# Side-chain swaps in an antibody against an S-protein homolog

Our target is an S-protein homolog from Oleaceae.

Target sequence: MMGSFDIKLVMLSVNLLFVTLLEAYPESHVTIIGRVEKGTLTIHCYSGDNDLGIRNLAYDRSFEFSFVPNILGNTKFFCTFTTQFGSGNYAVYDHKMETERCGLNCVWYIEEKGPCLVLNPEKNLWCQPWKNPGKWLHETHQN

Starting antibody Fv, numbered sequentially along each chain: VH: QVQLQESGPGLVKPSETLSLTCTVSGFIISRDFLHWVRQAPGKGLEWLGVINIYGRRKYNTPFTSRLTISVDTSKNQFSLKLSSVTAADTAVYYCARADDDVIEHWGQGTLVTVSS VL: EIVLTQSPDFQSVTPKEKVTITCRASQSVGSYLHWYQQKPDQSPKLLIKHASELVSGIPSRFSGSGSGTDFTLTINSLEAEDAATYYCQQNKGDTITFGQGTKLEIK

Predicted structure:
Amino acid sequence: MMGSFDIKLVMLSVNLLFVTLLEAYPESHVTIIGRVEKGTLTIHCYSGDNDLGIRNLAYDRSFEFSFVPNILGNTKFFCTFTTQFGSGNYAVYDHKMETERCGLNCVWYIEEKGPCLVLNPEKNLWCQPWKNPGKWLHETHQN
Amino acid sequence: QVQLQESGPGLVKPSETLSLTCTVSGFIISRDFLHWVRQAPGKGLEWLGVINIYGRRKYNTPFTSRLTISVDTSKNQFSLKLSSVTAADTAVYYCARADDDVIEHWGQGTLVTVSS
Amino acid sequence: EIVLTQSPDFQSVTPKEKVTITCRASQSVGSYLHWYQQKPDQSPKLLIKHASELVSGIPSRFSGSGSGTDFTLTINSLEAEDAATYYCQQNKGDTITFGQGTKLEIK
């Protein structure tokens, strides 16, 4: 009884340690945060193998996903953003973006002017203009 | 600039283990994907496997039982061990580096002959 | 396993002619298809990445096209130095395969 119980406990402990060591690969994270005050932000995020679905984000709400990047370094995620100020399809993750810009936590603020990536460790924003500017934004600039 | 140089014995006996080292310089640790590729005389290129800086590995399916790729970051080296070799393992062995997803930098290659 | 089949296996070509090499994948690889040149006794050299992106320092006579399963490498006005073996290579997913190679010789 005692020898069988002790062996089972030791085997469980060894297996747990082994699993922990084998799974110590860092995960990458992408967070999309809505910063458009009026109207809705619609996002559709996907990769070559995964469709993360369509959702709407209210102001200051977020959508987050995590993954272990492909071993060949070819993991990419794209999001289509749609707001009354503009729309477009953008790469929100790739290997170079992680290593050169955002680190393991790629945070995107979706603002009226466009999507903005938080640069780590500096915390500066790197913003891209809307690929398809909205009628509201166009009329404001012309007038 | 990235440079890669293979080193190891040029002659290995059948049934023994082929062991090669690649020395890397000019690297950015967090971006590197390190590959082994071989080419039998007069034949095409054959991918063997990859290791990243975190030690995560993927091997080409025929080699999963015989191949070990490892990295020693303190020496800026990564290595290949291929066990139970036969004459079919005679090839030029290349180490190679991808700093994104595409292999761009190659070592000069080293011929390993398995004498039968 | 994604199999890449190149055509032709071998071609003897007169200088200044246009050369076309094809690569067909057994299933879609999107744009994750790359082209390498290998001259005798040399390491492979990357020419085209992601189907159509010419690598810096590669002559503009080289171009790539295609997506999905059908890809083409084109050499516009072949030079003598282009005598080599050409490989396509895919990296979709987590494994790499190469085409069997296309050997070009100069007449």
């Amino acid at each position: 009884m005692m020898g069988s119980f002790d062996i089972k406990l030791v085997m469980l402990s060894v297996n747990l340690l082994f699993v922990t060591l084998l799974e110590a690969y860092p995960e990458s994270h992408v967070t999309i945060i809505g910063r458009v005050e009026k109207g809705t932000l619609t996002i559709h995020c996907y990769s070559g193998d995964n469709d993360l679905g369509i959702r709407n984000l209210a102001y200051d709400r977020s959508f987050e996903f995590s993954f272990v990047p492909n071993i060949l370094g070819n993991t990419k995620f794209f999001c289509t953003f749609t707001t009354q100020f503009g729309s477009g399809n953008y790469a929100v993750y790739d290997h170079k973006m992680e290593t050169e810009r955002c680190g393991l936590n790629c945070v995107w603020y979706i603002e009226e002017k466009g999507p903005c990536l938080v640069l780590n460790p500096e915390k500066n924003l790197w913003c891209q203009p809307w690929k398809n500017p909205g009628k509201w934004l166009h009329e404001t600039h012309q007038n | 600039q990235v440079q890669l140089q293979e080193s190891g014995p040029g002659l290995v006996k059948p049934s023994e283990t082929l062991s090669l080292t690649c020395t890397v310089s000019g690297f950015i640790i967090s971006r590197d994907f390190l590959h082994w590729v071989r080419q039998a005389p007069g034949k095409g290129l054959e991918w063997l496997g990859v290791i990243n800086i975190y030690g995560r590995r993927k091997y080409n399916t025929p080699f999963t039982s015989r191949l070990t790729i490892s990295v020693d970051t303190s020496k800026n080296q990564f290595s290949l061990k291929l066990s139970s070799v036969t004459a079919a393992d005679t090839a030029v062995y290349y180490c190679a580096r991808a700093d994104d997803d595409v292999i761009e930098h190659w070592g000069q290659g080293t011929l390993v002959t398995v004498s039968s | 396993e994604i199999v890449l089949t190149q055509s032709p296996d071998f071609q003897s070509v007169t200088p200044k002619e246009k050369v076309t090499i094809t690569c067909r994948a057994s299933q879609s690889v999107g744009s994750y298809l790359h082209w390498y040149q290998q001259k005798p006794d040399q390491s492979p050299k990357l020419l085209i990445k992601h189907a159509s992106e010419l690598v810096s320092g590669i002559p503009s006579r080289f171009s790539g096209s295609g997506s999905g399963t059908d890809f083409t490498l084109t050499i516009n006005s072949l030079e003598a130095e282009d005598a080599a073996t050409y490989y396509c290579q895919q990296n979709k997913g987590d494994t790499i395969t190469f085409g069997q190679g296309t050997k070009l010789e100069i007449k």

Every structure and outcome here reflects how a prediction model sees the interface, and none comes from a laboratory measurement.

## Trial 1: Heavy-chain D32Y

We begin in CDR-H1 with heavy-chain D32Y, and the modelled interaction gets stronger. This variant becomes the incumbent, the design we build on and compare against.

Neither side chain keeps a contact with the target, so look at the changes elsewhere. Heavy-chain I53 now meets target H95, heavy-chain Y54 hydrogen-bonds to target E98, and heavy-chain D100 forms a salt bridge with target K76. Meanwhile, heavy-chain V50 and R56 let go of target I71 and P69, respectively. The benefit is probably indirect, through how the loops settle.

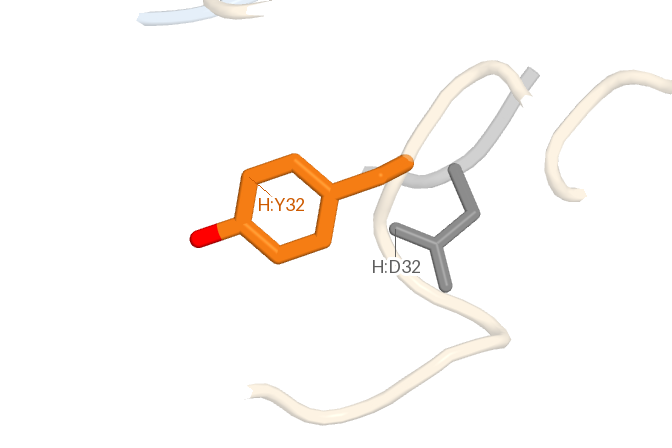
Heavy-chain D32Y, with the old side chain gray and the new one orange; target residues, blue in close-ups, are too distant to appear here. The close-ups each come from a single predicted structure, whose polar contacts are dashed; the text follows the consensus of the predictions, so the two can differ.

## Trial 2: Heavy-chain R57E

Reversing a charge in CDR-H2 with heavy-chain R57E leaves the modelled interaction about the same, so the incumbent stays. The arginine only grazes target I71, and the glutamate has no lasting partner. Heavy-chain V50 loses target L72, and light-chain G93 loses its backbone hydrogen bonds to target N70 and N74, at no apparent cost. Charge at this peripheral position seems to matter little.

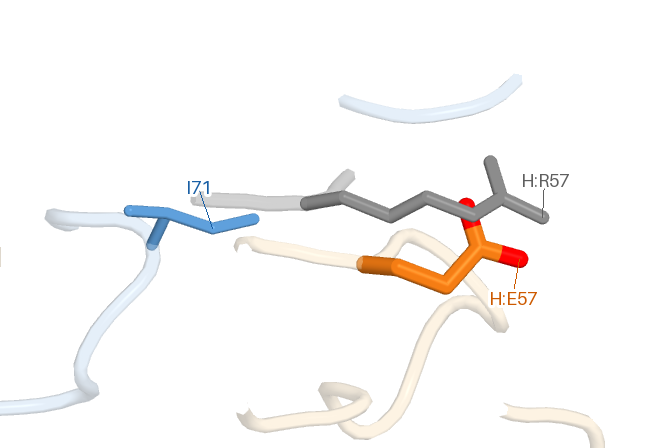
Heavy-chain R57E beside target I71.

## Trial 3: Heavy-chain D100W and D101S, light-chain G93A

With heavy-chain D100W and D101S plus light-chain G93A, the modelled interaction gets weaker. The variant cannot be placed reliably, so we have only the old contacts to go on.

In the incumbent, both CDR-H3 aspartates pair with target K76, and heavy-chain D100 also hydrogen-bonds to the backbone of target H95 and K96. In CDR-L3, the glycine's backbone bonds to target N70 and N74. Losing the charges or crowding that glycine's site could each hurt.

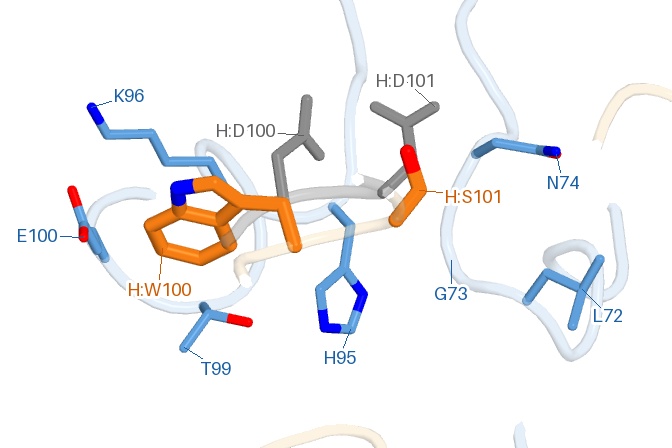
Heavy-chain D100W and D101S among target G73, N74, H95 and K96.

## Trial 4: Heavy-chain Y54F, K58A and D100E

Next come heavy-chain Y54F, K58A and D100E, which make the modelled interaction far weaker. Again there is no trustworthy placement. Phenylalanine lacks the hydroxyl to bond with target E98, alanine offers target I71 much less surface than lysine, and glutamate moves a well-connected carboxylate farther out. Any of these could contribute.

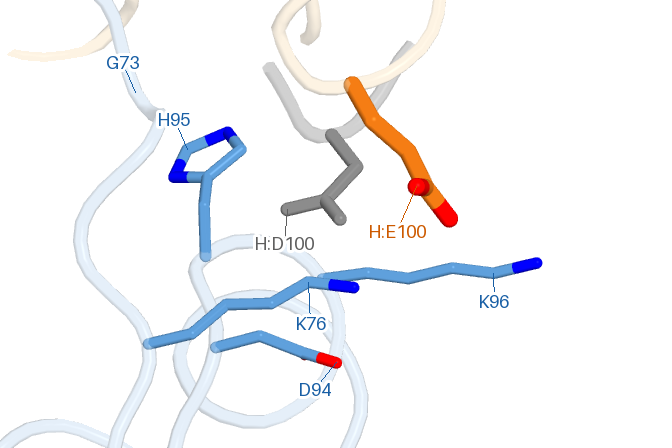
Heavy-chain D100E with target K76, D94, H95 and K96.

## Trial 5: Heavy-chain Y54N, light-chain Y32W and D94M

Combine heavy-chain Y54N with light-chain Y32W and D94M, and the modelled interaction weakens. The asparagine keeps target P26 but gives up Y25 and E98. In CDR-L1, tryptophan lies against target N74 and K76 without tyrosine's hydrogen bond to the N74 backbone, while the CDR-L3 methionine merely brushes target L72. Light-chain G93 loses its backbone bonds too. Lost hydrogen bonding is a plausible cause, though we cannot single out one swap.

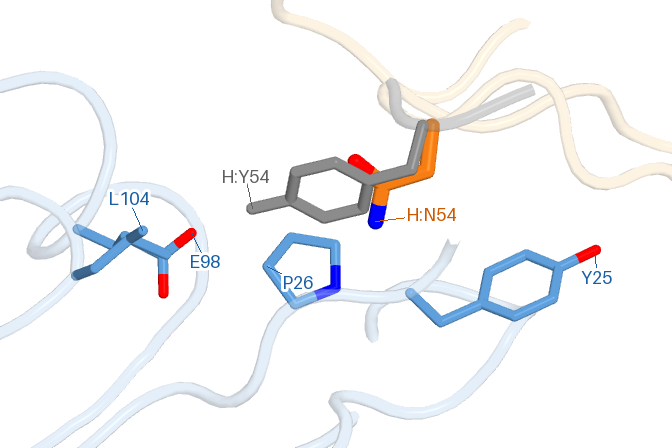
Heavy-chain Y54N near target Y25, P26, E98 and L104.

## Trial 6: Heavy-chain F33Y and D101S, light-chain I96V

Heavy-chain F33Y and D101S, together with light-chain I96V, give a weaker modelled interaction. The tyrosine keeps target L72, G73 and H95 but loses I71. The serine stays against target G73 and N74 but cannot form the salt bridge to K76, and the valine still reaches target L72. Hydrogen bonds also disappear from heavy-chain D100 to target K96 and from light-chain G93 to target N74, so the cost may be spread around.

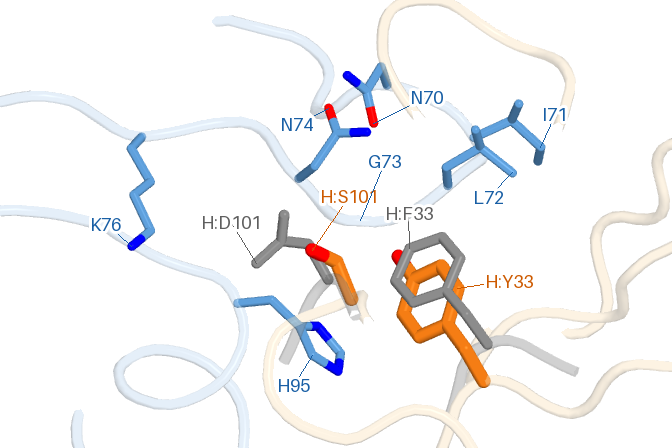
Heavy-chain F33Y and D101S with target N70 through N74, K76 and H95.

## Trial 7: Light-chain T95I

Now take light-chain T95I alone, in CDR-L3: the modelled interaction gets weaker. Threonine and isoleucine both just skim target L72, and the contacts do not explain the result.

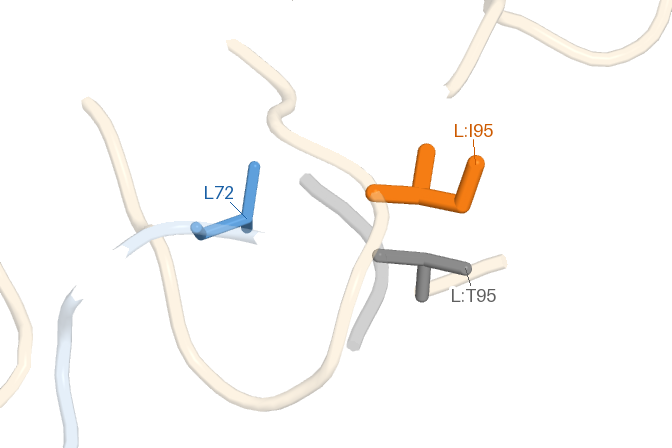
Light-chain T95I beside target L72.

## Trial 8: Heavy-chain F33H

After heavy-chain F33H, the modelled interaction is far weaker, and the prediction offers no dependable arrangement of the complex. The incumbent's phenylalanine rests against target I71, L72, G73 and H95. Histidine keeps a ring but is much more polar, which probably suits the greasy I71 and L72 side chains poorly.

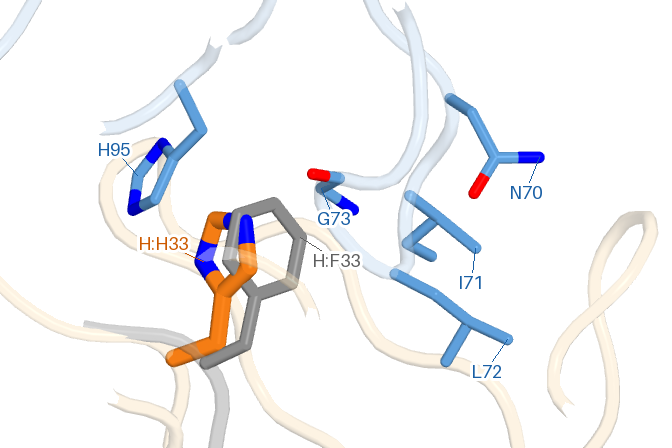
Heavy-chain F33H facing target I71, L72, G73 and H95.

## Trial 9: Heavy-chain F33I

At the same position, heavy-chain F33I strengthens the modelled interaction and joins D32Y in the incumbent. Isoleucine holds target L72 and H95 while giving up I71 and G73. Nearby, heavy-chain V50 regains target I71, and heavy-chain W47 loses target L72.

Notice that the aromatic ring is dispensable. A compact, branched hydrocarbon may let the neighbors fit better around this target loop, even though it touches less of the loop itself.

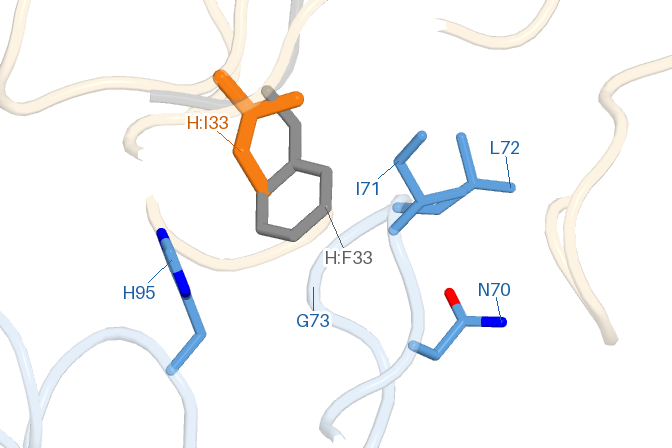
Heavy-chain F33I facing target I71, L72, G73 and H95.

## Trial 10: Heavy-chain I33A, R56W and D101F

Under heavy-chain I33A, R56W and D101F, the modelled interaction becomes far weaker. The new geometry is too uncertain to read. Alanine trims the side chain that met target L72 and H95, tryptophan replaces a flexible arginine beside target Y25 and I71, and phenylalanine adds bulk by target G73 and N74. A gap in one place and crowding in others is one possible explanation.

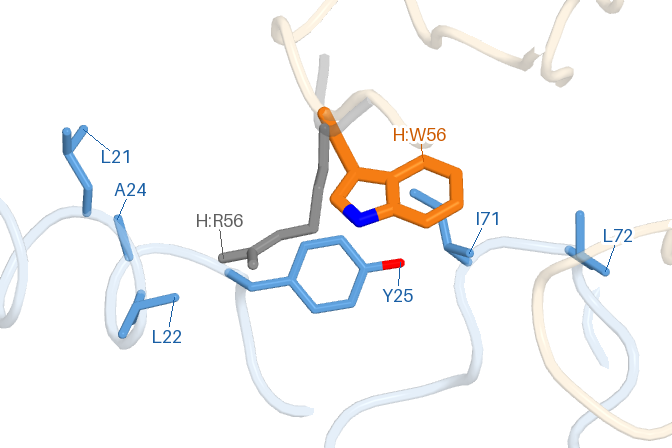
Heavy-chain R56W, laid onto the earlier design's pose, near target A24, Y25, I71 and L72.

## Trial 11: Heavy-chain Y54R

With heavy-chain Y54R, the modelled interaction is essentially unchanged, and the incumbent keeps its tyrosine. That ring touches target P26 and hydrogen-bonds to E98. Arginine touches target P26 and P69, bonds to S28 and the P26 backbone, and forms a salt bridge with E98. Heavy-chain D99 also pairs with target K96, but comes near the like-charged target E100. The cost of ordering and desolvating arginine may offset its extra contacts.

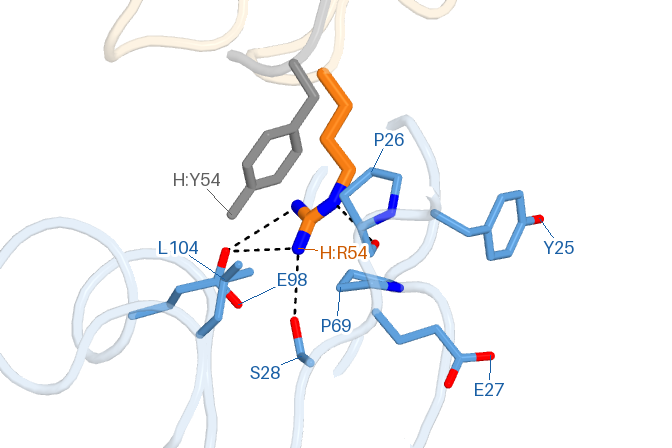
Heavy-chain Y54R among target P26, S28, P69 and E98.

## Trial 12: Heavy-chain N52D and D99E, light-chain T95I

Here we have heavy-chain N52D and D99E with light-chain T95I. The modelled interaction grows stronger, and all three pass into the incumbent.

Their own contacts explain little: the aspartate meets target I71 as asparagine did, heavy-chain position 99 still has no stable partner, and the isoleucine skims target L72. Elsewhere, heavy-chain R56 recovers its bond to the target P69 backbone, and heavy-chain I53 leaves target H95. Heavy-chain D100 loses its salt bridge to target K76 but also escapes the like charge of target D94. No single swap gets the credit, and remember that T95I alone was unfavorable in an earlier background.

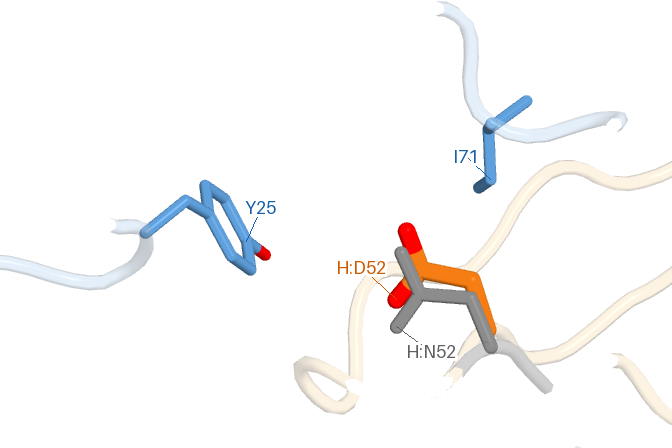
Heavy-chain N52D near target Y25 and I71.

## Trial 13: Heavy-chain D101R

Heavy-chain D101R, in CDR-H3, leaves the modelled interaction far weaker. Arginine sits against target G73 and N74 just as aspartate does, but the surrounding hydrogen bonds suffer. Heavy-chain D100 loses its bond to target K96, and light-chain Y32 and G93 lose theirs to target N74. A long, positive side chain likely disturbs this network through size, charge or both.

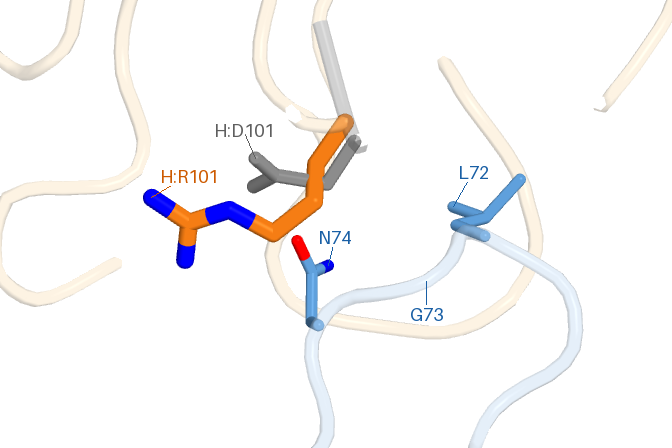
Heavy-chain D101R with target L72, G73 and N74.

## Trial 14: Heavy-chain I33T

Back in CDR-H1, heavy-chain I33T weakens the modelled interaction. Where isoleucine leans on target L72 and H95, threonine only grazes I71 and H95. Heavy-chain I53 regains target H95, and heavy-chain E99 and D100 form salt bridges with target K96 and K76, respectively, yet these do not compensate. Threonine is branched too, so the missing ingredient appears to be nonpolar bulk.

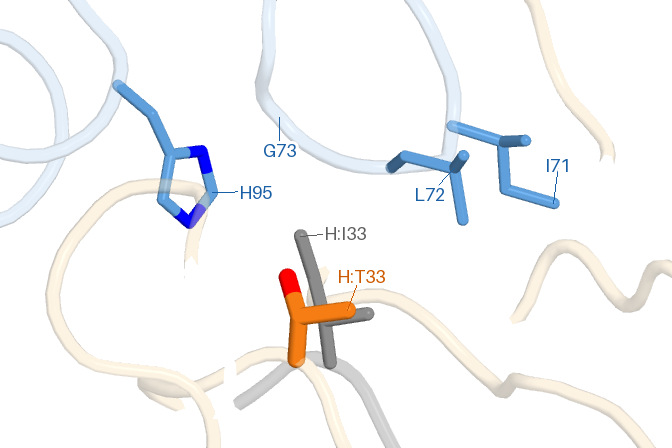
Heavy-chain I33T facing target I71, L72, G73 and H95.

## Trial 15: Heavy-chain K58V

The swap is heavy-chain K58V, in CDR-H2, and the modelled interaction comes out weaker. Both residues touch target I71, so the contacts give no clear reason. Perhaps lysine's longer, flexible chain fits along it better.

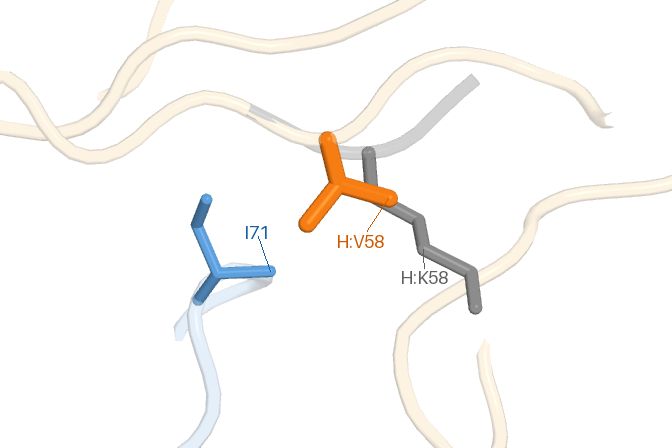
Heavy-chain K58V beside target I71.

## Trial 16: Heavy-chain R56E, K58R and D100Y

Put heavy-chain R56E, K58R and D100Y together, and the modelled interaction gets weaker. The glutamate keeps target Y25 but loses I71 and the P69 backbone bond, for which it has no side-chain donor. The new arginine still meets target I71. The tyrosine stays against target K96 but trades the backbone bond there for a bond to target E100, and light-chain G93 loses target N70. These backbone bonds may be what the variant misses.

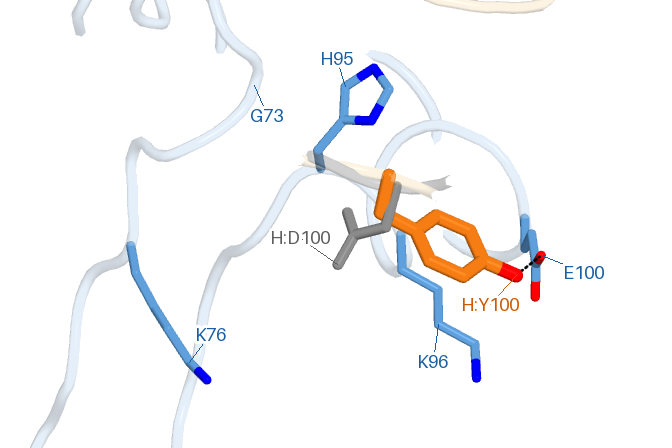
Heavy-chain D100Y with target K76, H95, K96 and E100.

## What this target wants from a binder

The best design overall comes from trial 12 and carries heavy-chain D32Y, F33I, N52D and D99E with light-chain T95I. Its modelled interaction is far stronger than the starting design's, though confidence in the predicted interface is moderate.

Final sequence: VH: QVQLQESGPGLVKPSETLSLTCTVSGFIISRYILHWVRQAPGKGLEWLGVIDIYGRRKYNTPFTSRLTISVDTSKNQFSLKLSSVTAADTAVYYCARAEDDVIEHWGQGTLVTVSS VL: EIVLTQSPDFQSVTPKEKVTITCRASQSVGSYLHWYQQKPDQSPKLLIKHASELVSGIPSRFSGSGSGTDFTLTINSLEAEDAATYYCQQNKGDIITFGQGTKLEIK

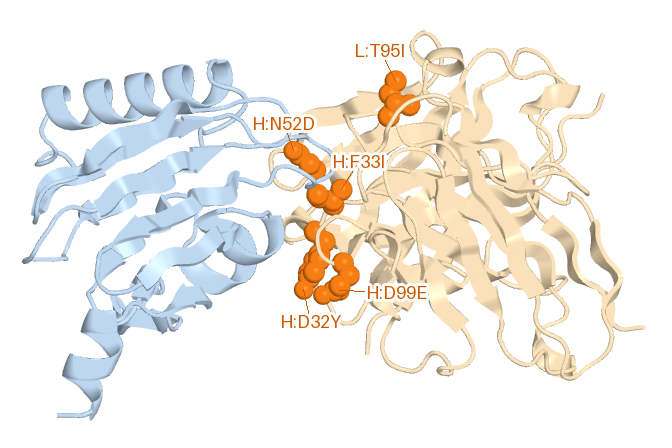
The final complex, with the target pale blue, the binder pale orange and side chains that differ from the start as orange spheres.

So what do we take away? First, the predictions favor nonpolar surface around target I71 and L72, supplied by heavy-chain I33 and V50 and light-chain I96, with heavy-chain D52, R56 and K58 also lining I71. At heavy-chain position 33, isoleucine does best, while histidine and threonine are choices to avoid. At heavy-chain position 58, lysine is preferred to valine.

Second, they favor keeping the hydrogen bonds around that patch. Light-chain Y32, N91 and G93 hold target N74, with G93 also reaching target N70, while heavy-chain R56 and D100 bond to the backbone at target P69 and K96, respectively. Much of this evidence comes from combined swaps, so treat it cautiously. More directly, heavy-chain position 101 strongly prefers a small, acidic aspartate to arginine, and heavy-chain position 54 accepts tyrosine or arginine, both able to engage target P26 and E98.

Finally, the predictions favor tyrosine at heavy-chain position 32, although it makes no lasting contact, and they support the swaps of trial 12 only as a set. Avoid choosing a side chain just because it adds contacts, and check what happens to its neighbors.